# Tuning a minibinder against a Kurthia DUF309 protein

A tryptophan, set among aliphatic and charged side chains, marks this mostly helical site on a DUF309 domain-containing protein from Kurthia.

Target sequence: MHPMNHPAFVQFLTYFNGNQDFFECHEVLEDYWKEIAERERKHPLVGYIQLATGLYHWRRGNSRGAKTLLVRSHALLHAARTTPFAEKIDYDDLLHQIEQTRLAITEGARFETFSIGITDHLLKEMVQNEIEQLPVIDPDYLLNKHCLRDRTEVIEARELALATKQR

Starting minibinder, 63 residues: MGGNLIEFLTLMEDFKEKVKRNGSRDREAREAIFEDSASLIKEALGPAFAEVFEEYYRRNYVQ

In silico complex, binder last:
Amino acid sequence: MHPMNHPAFVQFLTYFNGNQDFFECHEVLEDYWKEIAERERKHPLVGYIQLATGLYHWRRGNSRGAKTLLVRSHALLHAARTTPFAEKIDYDDLLHQIEQTRLAITEGARFETFSIGITDHLLKEMVQNEIEQLPVIDPDYLLNKHCLRDRTEVIEARELALATKQR
Amino acid sequence: MGGNLIEFLTLMEDFKEKVKRNGSRDREAREAIFEDSASLIKEALGPAFAEVFEEYYRRNYVQ
Repeated sequence: MHPMNHPAFVQFLTYFNGNQDFFECHEVLEDYWKEIAERERKHPLVGYIQLATGLYHWRRGNSRGAKTLLVRSHALLHAARTTPFAEKIDYDDLLHQIEQTRLAITEGARFETFSIGITDHLLKEMVQNEIEQLPVIDPDYLLNKHCLRDRTEVIEARELALATKQR
Repeated sequence: MGGNLIEFLTLMEDFKEKVKRNGSRDREAREAIFEDSASLIKEALGPAFAEVFEEYYRRNYVQ
């Protein structure tokens, strides 16, 4: 299966383009990353997760966190441009939009989103069909959506951050 | 289901790069970078993640 056809990536595009639920975007992709590439901190999925998380924080007024995440997202996705994770979308436009978003944050602009252009016809139809099934969501819910911190996730972060580096 | 791990690791890597660039030989600068990054992590992810970062700093940058 092409990695961009995986249900988690379809769901990511659905949330990103369909209702701008960036919280769900990063959740579905982090699960996907843990499934196929855990410990691979420069995997292309990490770049997409950083993009979604950056927009999540910008919407909530955390401009410093948002800028940091978008800088890292752009660098990682630029490096990933020859991988299968770049093949089914308008990748040059995506990289351009991330950079324009970073500049907008730096200049203090109001929160604004963009869509990821999908170039593969089958993927585009799958995502469009999923978007049509999305529930109507209160904009205040999207702004104030908050993940309760799971103790398991903090333990996992401790393991990954505090583990002795091995070459 | 949690979604904060990549964000934490990203902010950790950002801290490491800032230290390498500006604080590897200057303890005062390194501590300022640490304090700013700890504040950023706490704001974005809450106190539990900030405590993990503080422990990481102690183990790798403090005797």

All structures and binding outcomes here were computed, and none was measured. Each step was compared with the reference, meaning the best design so far, and its substitutions were kept only if it became the new reference.

## Helix 1 and its neighbours

Step 1 made I6H in helix 1, where the isoleucine nestled against target E30, W33, V46 and I49. Predicted binding strength was lower than for the reference. The variant could not be placed reliably, probably because polar histidine suited this largely hydrophobic pocket poorly.

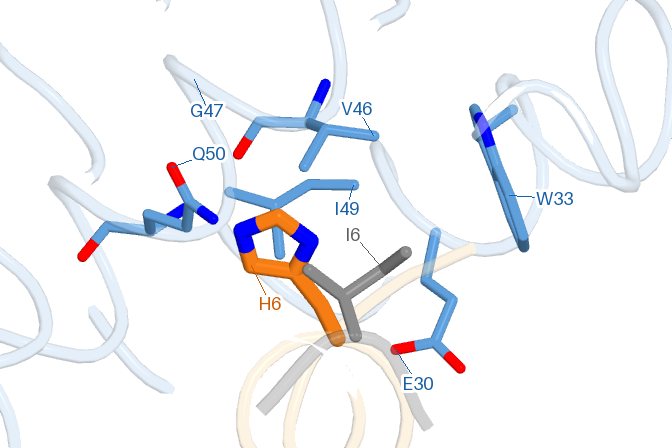
I6H laid onto the earlier pose near target E30, W33, V46 and I49, with the old side chain gray, the new one orange and target residues blue. Only one of the repeated predictions is pictured each time, with dashes for its possible hydrogen bonds; some don't hold up in repeat predictions, and the text doesn't count them.

Step 2 combined G3D, E7Q and E43D. The binder's G3 backbone had hydrogen-bonded to target H26 and E153, E7 had hydrogen-bonded to target H57, and E43 in helix 2 had paired with target R64. Predicted affinity was severely compromised. No dependable pose emerged. Aspartate may have been repelled by the acidic patch nearby, but no substitution was isolated.

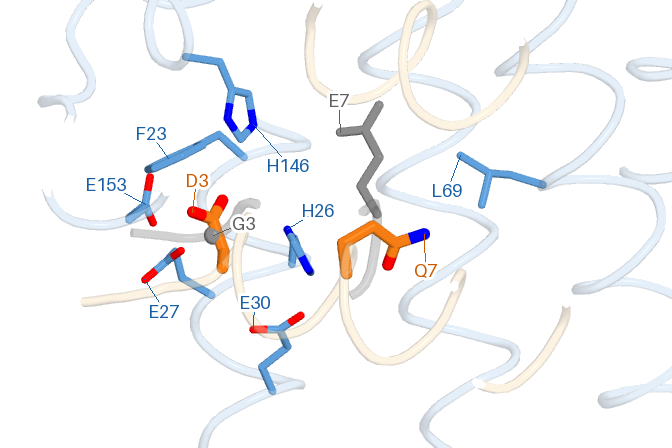
G3D and E7Q near target H26, E27, E30, L69 and E153.

Step 3, E17W, replaced a helix 1 glutamate that formed a salt bridge with target R72. The modelled grip loosened. The binder's placement became uncertain, plausibly because an indole could not replace the charge pair.

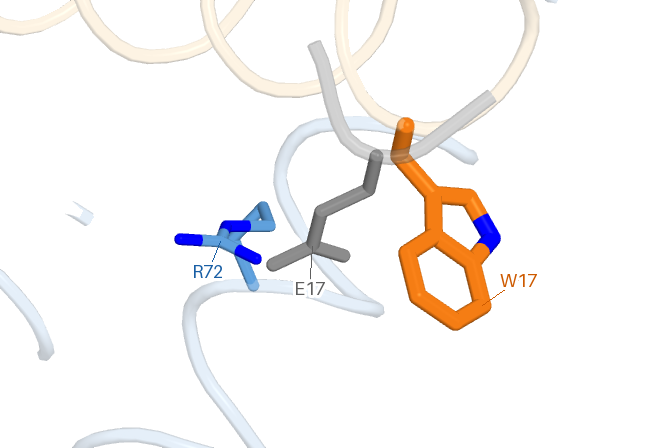
E17W beside target R72.

Step 4 paired E13D, at helix 1's salt bridge to target R41, with A48V, where helix 3 rested on target V154. Predicted binding improved, and this became the reference. Both residues kept their partners. A shorter acid or a larger nonpolar surface might have fitted better, though the contacts did not settle it.

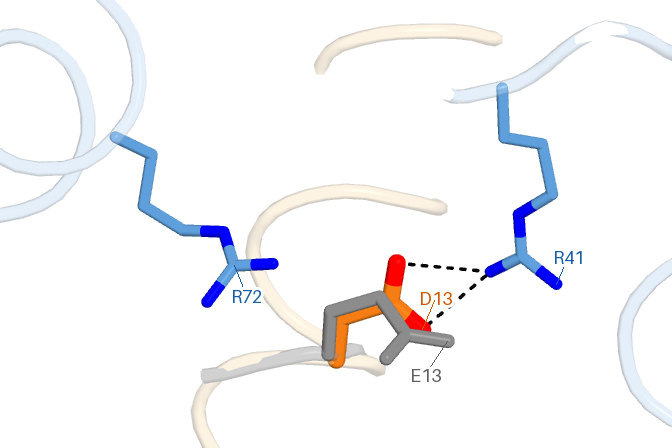
E13D with target R41 and R72.

## The N-terminal loop and the tryptophan pocket

Step 5 made M1K and I6T. The methionine had lain against target D31, and the isoleucine in the pocket by target W33. Computed binding strength fell far below the reference. There was no trustworthy pose. Small, polar threonine probably underfilled the pocket, although the lysine may have contributed.

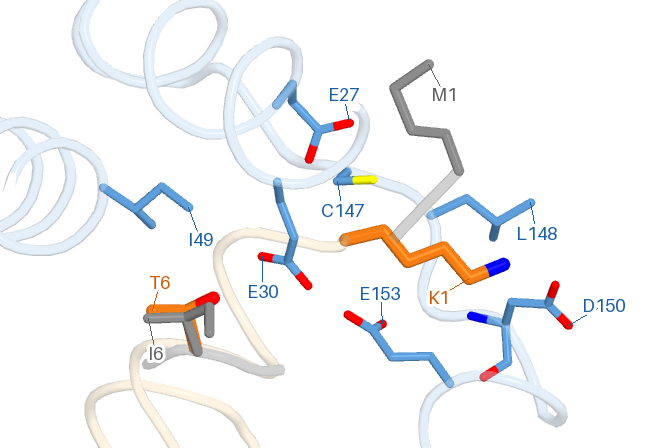
I6T and M1K laid onto the earlier pose, with target E27, E30, I49 and E153.

Step 6 combined I6T in that pocket with T10I and E55D. Binder T10 had hydrogen-bonded to target Q50, and E55 in helix 3 had paired with target R158. Expected affinity was badly compromised. The complex was again unresolved. I6T was the shared suspect, but isoleucine at position 10 also removed a hydrogen-bonding hydroxyl.

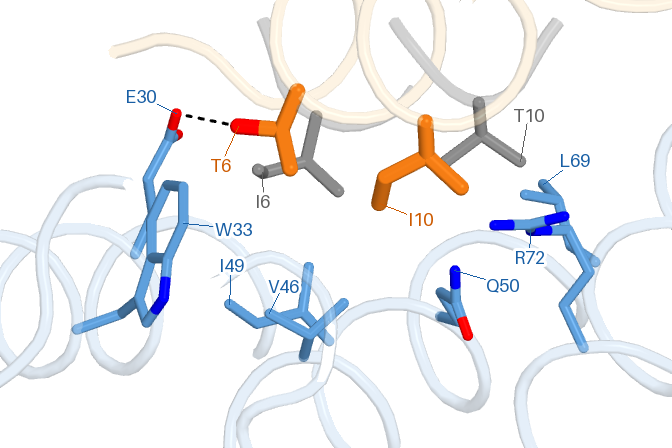
I6T and T10I among target W33, V46, I49, Q50 and L69.

Step 7 tried G2L, at a loop glycine that only grazed target E27, E30, K34 and E153, and V52S, at a helix 3 valine against target R158. The predicted grip weakened. Leucine reached target E153 and serine stayed on R158, but binder L5 lost its backbone hydrogen bond to target E153, and helix 3 lost contact with target A161 and L162. A less flexible loop or poorer helix packing could explain it.

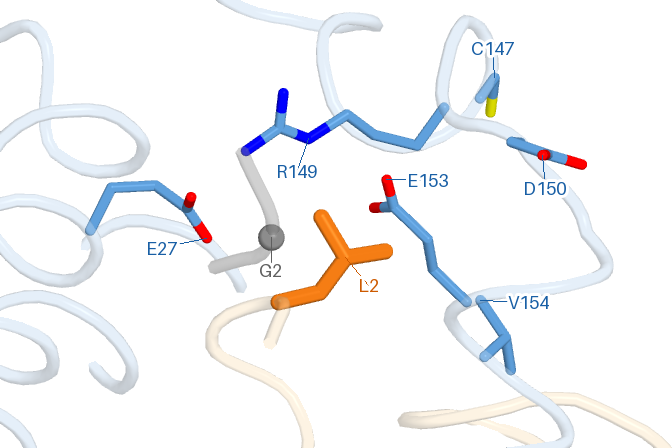
G2L near target E27, R149 and E153.

## Around target H57

Step 8 was A44M, at a helix 2 alanine that scarcely reached target H57, N62 and R149. Binding improved in the prediction, making this the reference. Methionine settled against target H57, G65 and L69, apparently filling spare room. That seemed to outweigh binder E7's reduced packing and the loss of a hydrogen bond from binder N4 to target E153.

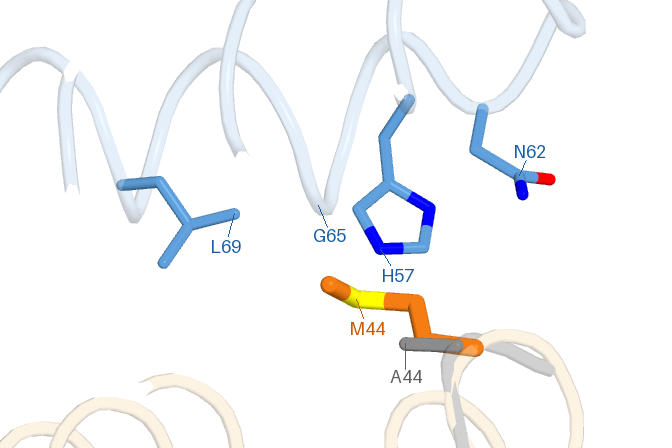
A44M with target H57, N62, G65 and L69.

Step 9 changed that methionine with M44I and added L45F, at a leucine that then had no stable target contact. Predicted binding strength was far lower than for the reference. Isoleucine touched only target G65, and phenylalanine found no steady partner. The branched side chain probably lacked methionine's reach, though the new ring might also have disturbed the binder.

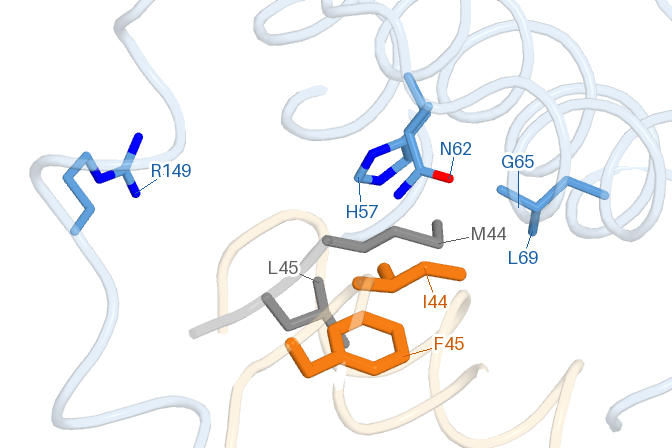
M44I and L45F near target H57, G65, L69 and R149.

Step 10, E7R, reversed the charge of a helix 1 residue that touched target T53 and hydrogen-bonded to H57. Computed affinity was heavily compromised. No convincing pose remained. Arginine is longer and cannot accept a hydrogen bond as a carboxylate does, which likely mattered here.

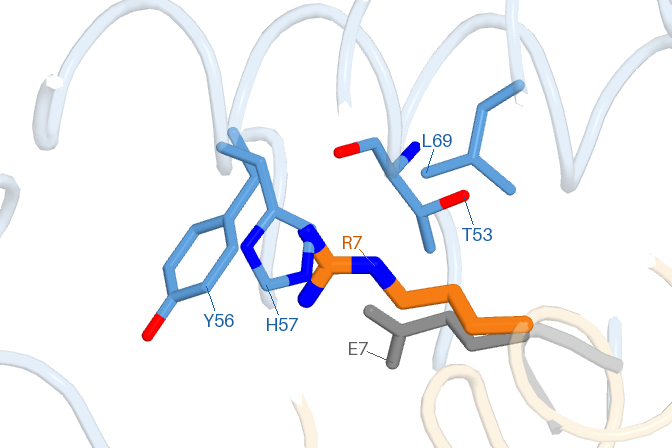
E7R laid onto the earlier pose beside target T53, H57 and L69.

## The arginine rim and helix 3

Step 11 made D14A, K16I and K18A along helix 1. D14 had touched target T68, K16 had sat near the similarly charged target R41, and K18 had no consistent partner. The modelled grip tightened, and all three entered the reference. The new side chains made little or no contact, but binder N4 regained its hydrogen bond to target E153, and binder E7 its packing against target H57. Relief of repulsion at position 16 was a plausible cause, though it was never tested alone.

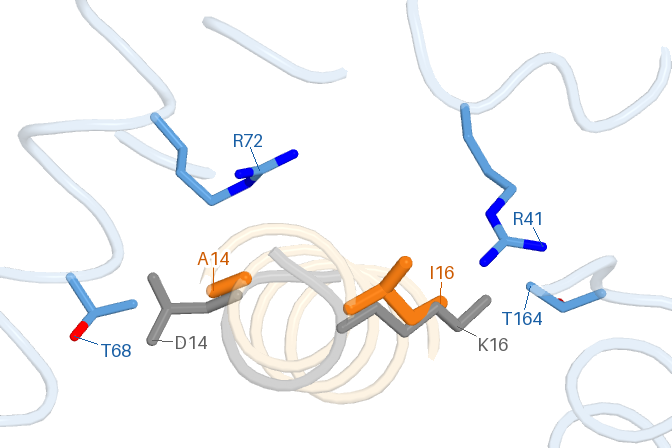
D14A and K16I with target R41, T68, R72 and T164.

Step 12 combined K20Q in helix 1 and Y61H in helix 3, whose original residues leaned on target R167 and Q166 respectively. Predicted binding held about steady, so the reference stayed. Histidine kept its contact while glutamine largely withdrew. A hydrogen bond to target Q166 was gained by binder Y56 and lost by binder N60, suggesting an adaptable edge.

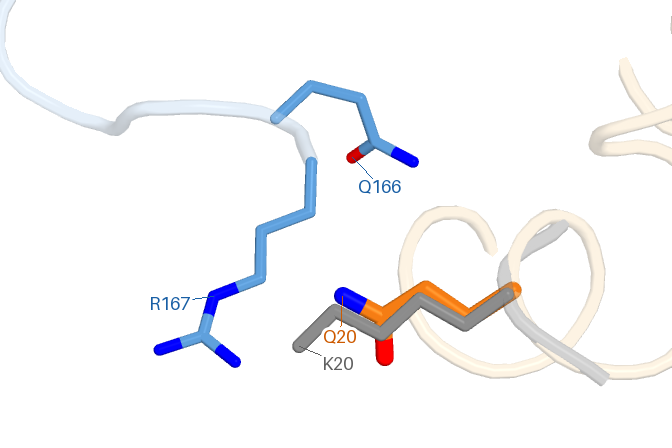
K20Q beside target Q166 and R167.

Step 13 brought E17D, V48E and F49Y. E17 had paired with target R72, V48 had touched target V154, and F49 had covered target E153, V154 and A157. Computed binding strength was higher, and this variant became the reference. Positions 17 and 48 kept their partners, tyrosine hydrogen-bonded to target E153, and the binder's N-terminal backbone gained bonds to target E27, E30 and D31. The new hydroxyl may have helped, even as binder N4 lost a hydrogen bond to target E153, but the credit belonged to the set.

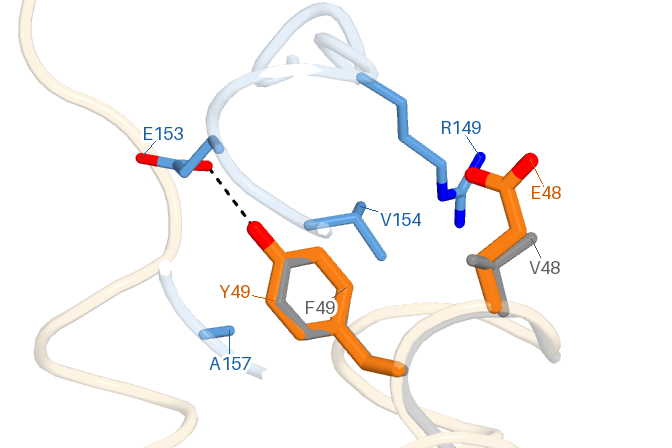
F49Y and V48E with target R149, E153, V154 and A157.

Step 14 made D13S, E48H and V52T, at residues contacting target R41, V154 and R158 respectively. Predicted affinity was compromised. Both helix 3 contacts survived, whereas serine lost the salt bridge and merely brushed target R72. The missing charge pair was the likeliest cause.

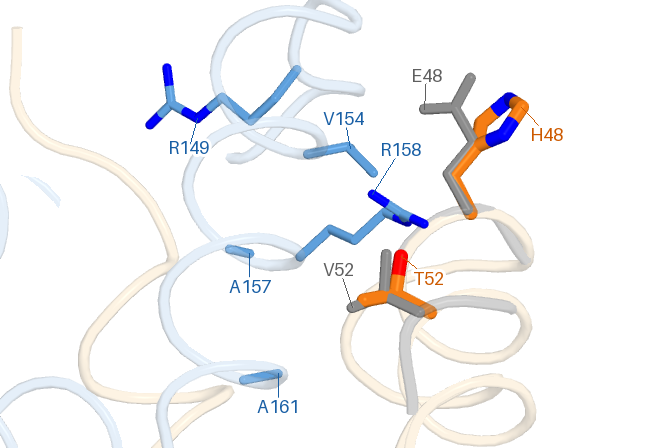
V52T and E48H near target V154, A157 and R158.

## The helical faces and their margins

Step 15 combined E7T, E43Y and Y56L. E7 had hydrogen-bonded to target H57, E43 had only skimmed target N62 and R64, and binder Y56 had rested on target A161 and T164. The predicted grip slackened. Tyrosine met target N62 and leucine shifted to target L162. Threonine still touched target T53 but lost the H57 bond, and the binder's N-terminal loop lost bonds to target E27 and D31. Those polar losses probably outweighed the new packing.

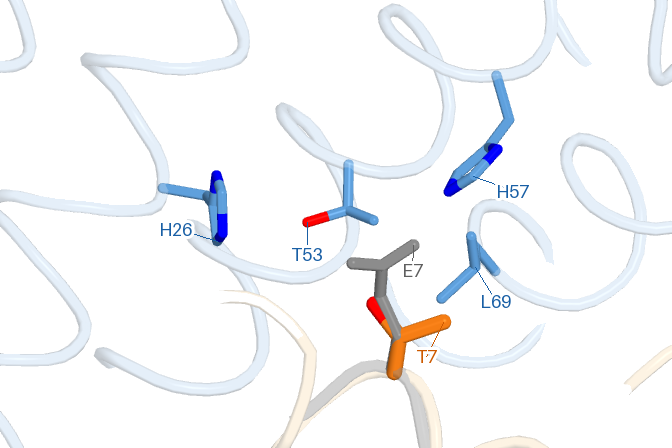
E7T with target H26, T53, H57 and L69.

Step 16, S24I, changed a loop serine with no lasting target contact. Computed binding was essentially unchanged, and the reference stayed. Isoleucine found no partner either, presumably because this loop lay away from the interface.

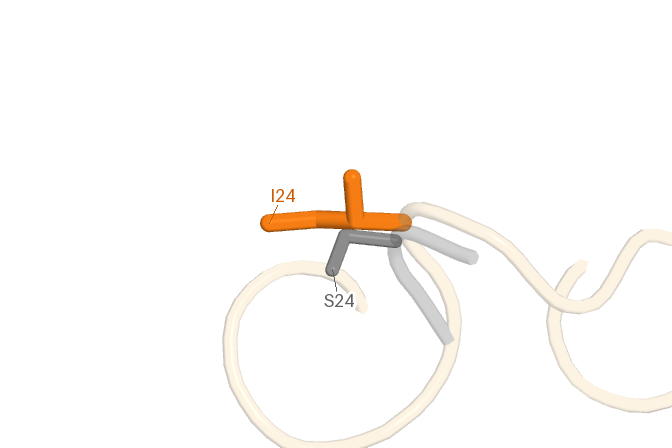
S24I, with no target residue near enough to draw.

Step 17 made F8L and D17N in helix 1. The ring had lain across target A157 and A161, and the aspartate had paired with target R72. Expected binding strength dropped below the reference. Both replacements made only glancing contact with those partners, so lost bulk, lost charge or both could have been responsible.

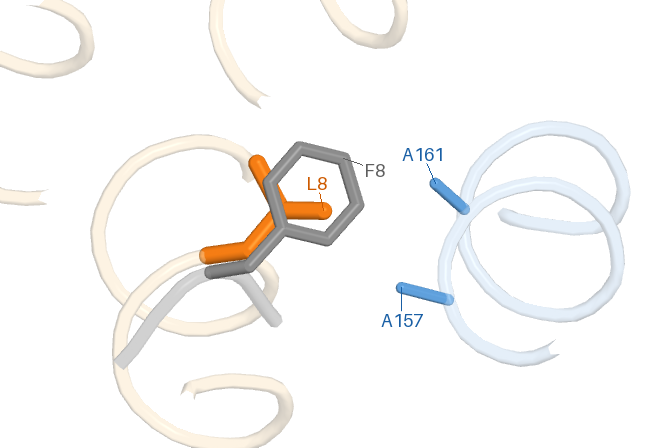
F8L opposite target A157 and A161.

Step 18 tried I6F in the pocket by target W33, D13H at the salt bridge to target R41, and Y61W at the contact with target Q166. Modelled affinity was severely compromised. The binder had no reliable placement. Phenylalanine may have overfilled the pocket, but histidine also removed an acid, leaving the cause unresolved.

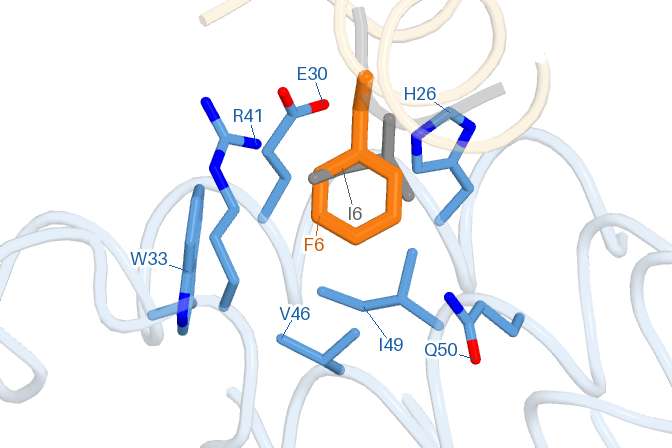
I6F among target E30, W33, V46 and I49.

Step 19, Y56A, removed the helix 3 ring that lay on target A161 and T164. The predicted grip neither tightened nor loosened appreciably, and the reference stayed. Alanine still touched target A161, while binder E55 and N60 gained contacts with target L162 and Q166 respectively, perhaps compensating for the ring.

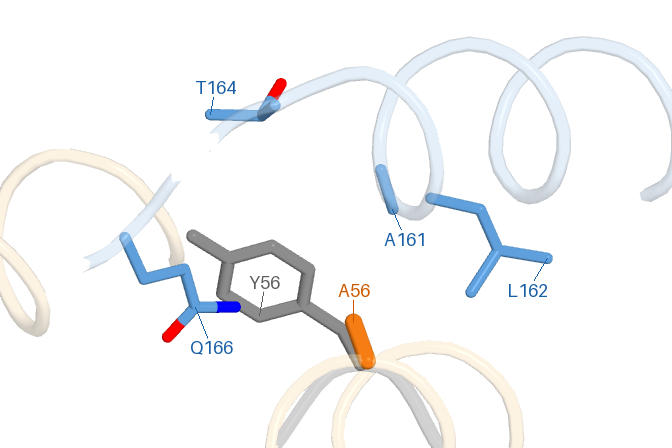
Y56A near target A161, L162, T164 and Q166.

## The whole interface

The best design came from step 13 and carried E13D, D14A, K16I, E17D, K18A, A44M, A48E and F49Y. It was predicted to bind far better than the start, with a confidently modelled interface.

Final sequence: MGGNLIEFLTLMDAFIDAVKRNGSRDREAREAIFEDSASLIKEMLGPEYAEVFEEYYRRNYVQ

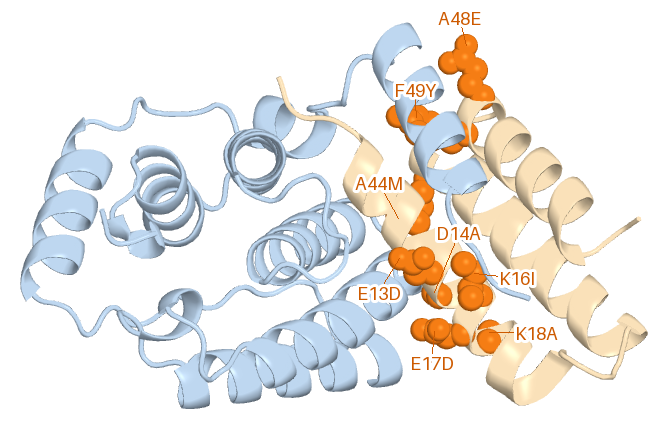
The final complex, with the target pale blue, the binder pale orange and side chains that differ from the start as orange spheres.

The predictions favored an interface built on the binder's helix 1. That meant isoleucine at 6 in the target's W33 pocket, glutamate at 7 for target H57, and acids at 13 and 17 for target R41 and R72. Phenylalanine at 8 over target A157 and A161, threonine at 10 by target Q50, and loop glycines at 2 and 3 also looked worth keeping, though these, like position 13, were changed only in combinations.

On helix 2, the predictions favored long, flexible methionine at 44 against target H57 and G65. Grouped substitutions lent weaker support to tyrosine at 49 for target E153, valine at 52 against target R158, and a neutral residue at 16. Binder positions 20, 24, 56 and 61 each tolerated a substitution.

The clearest things to avoid, by these predictions, were histidine at 6, arginine at 7 and tryptophan at 17. With less certainty, they also argued against threonine or phenylalanine at 6, losing the acid at 13, and pairing isoleucine at 44 with phenylalanine at 45.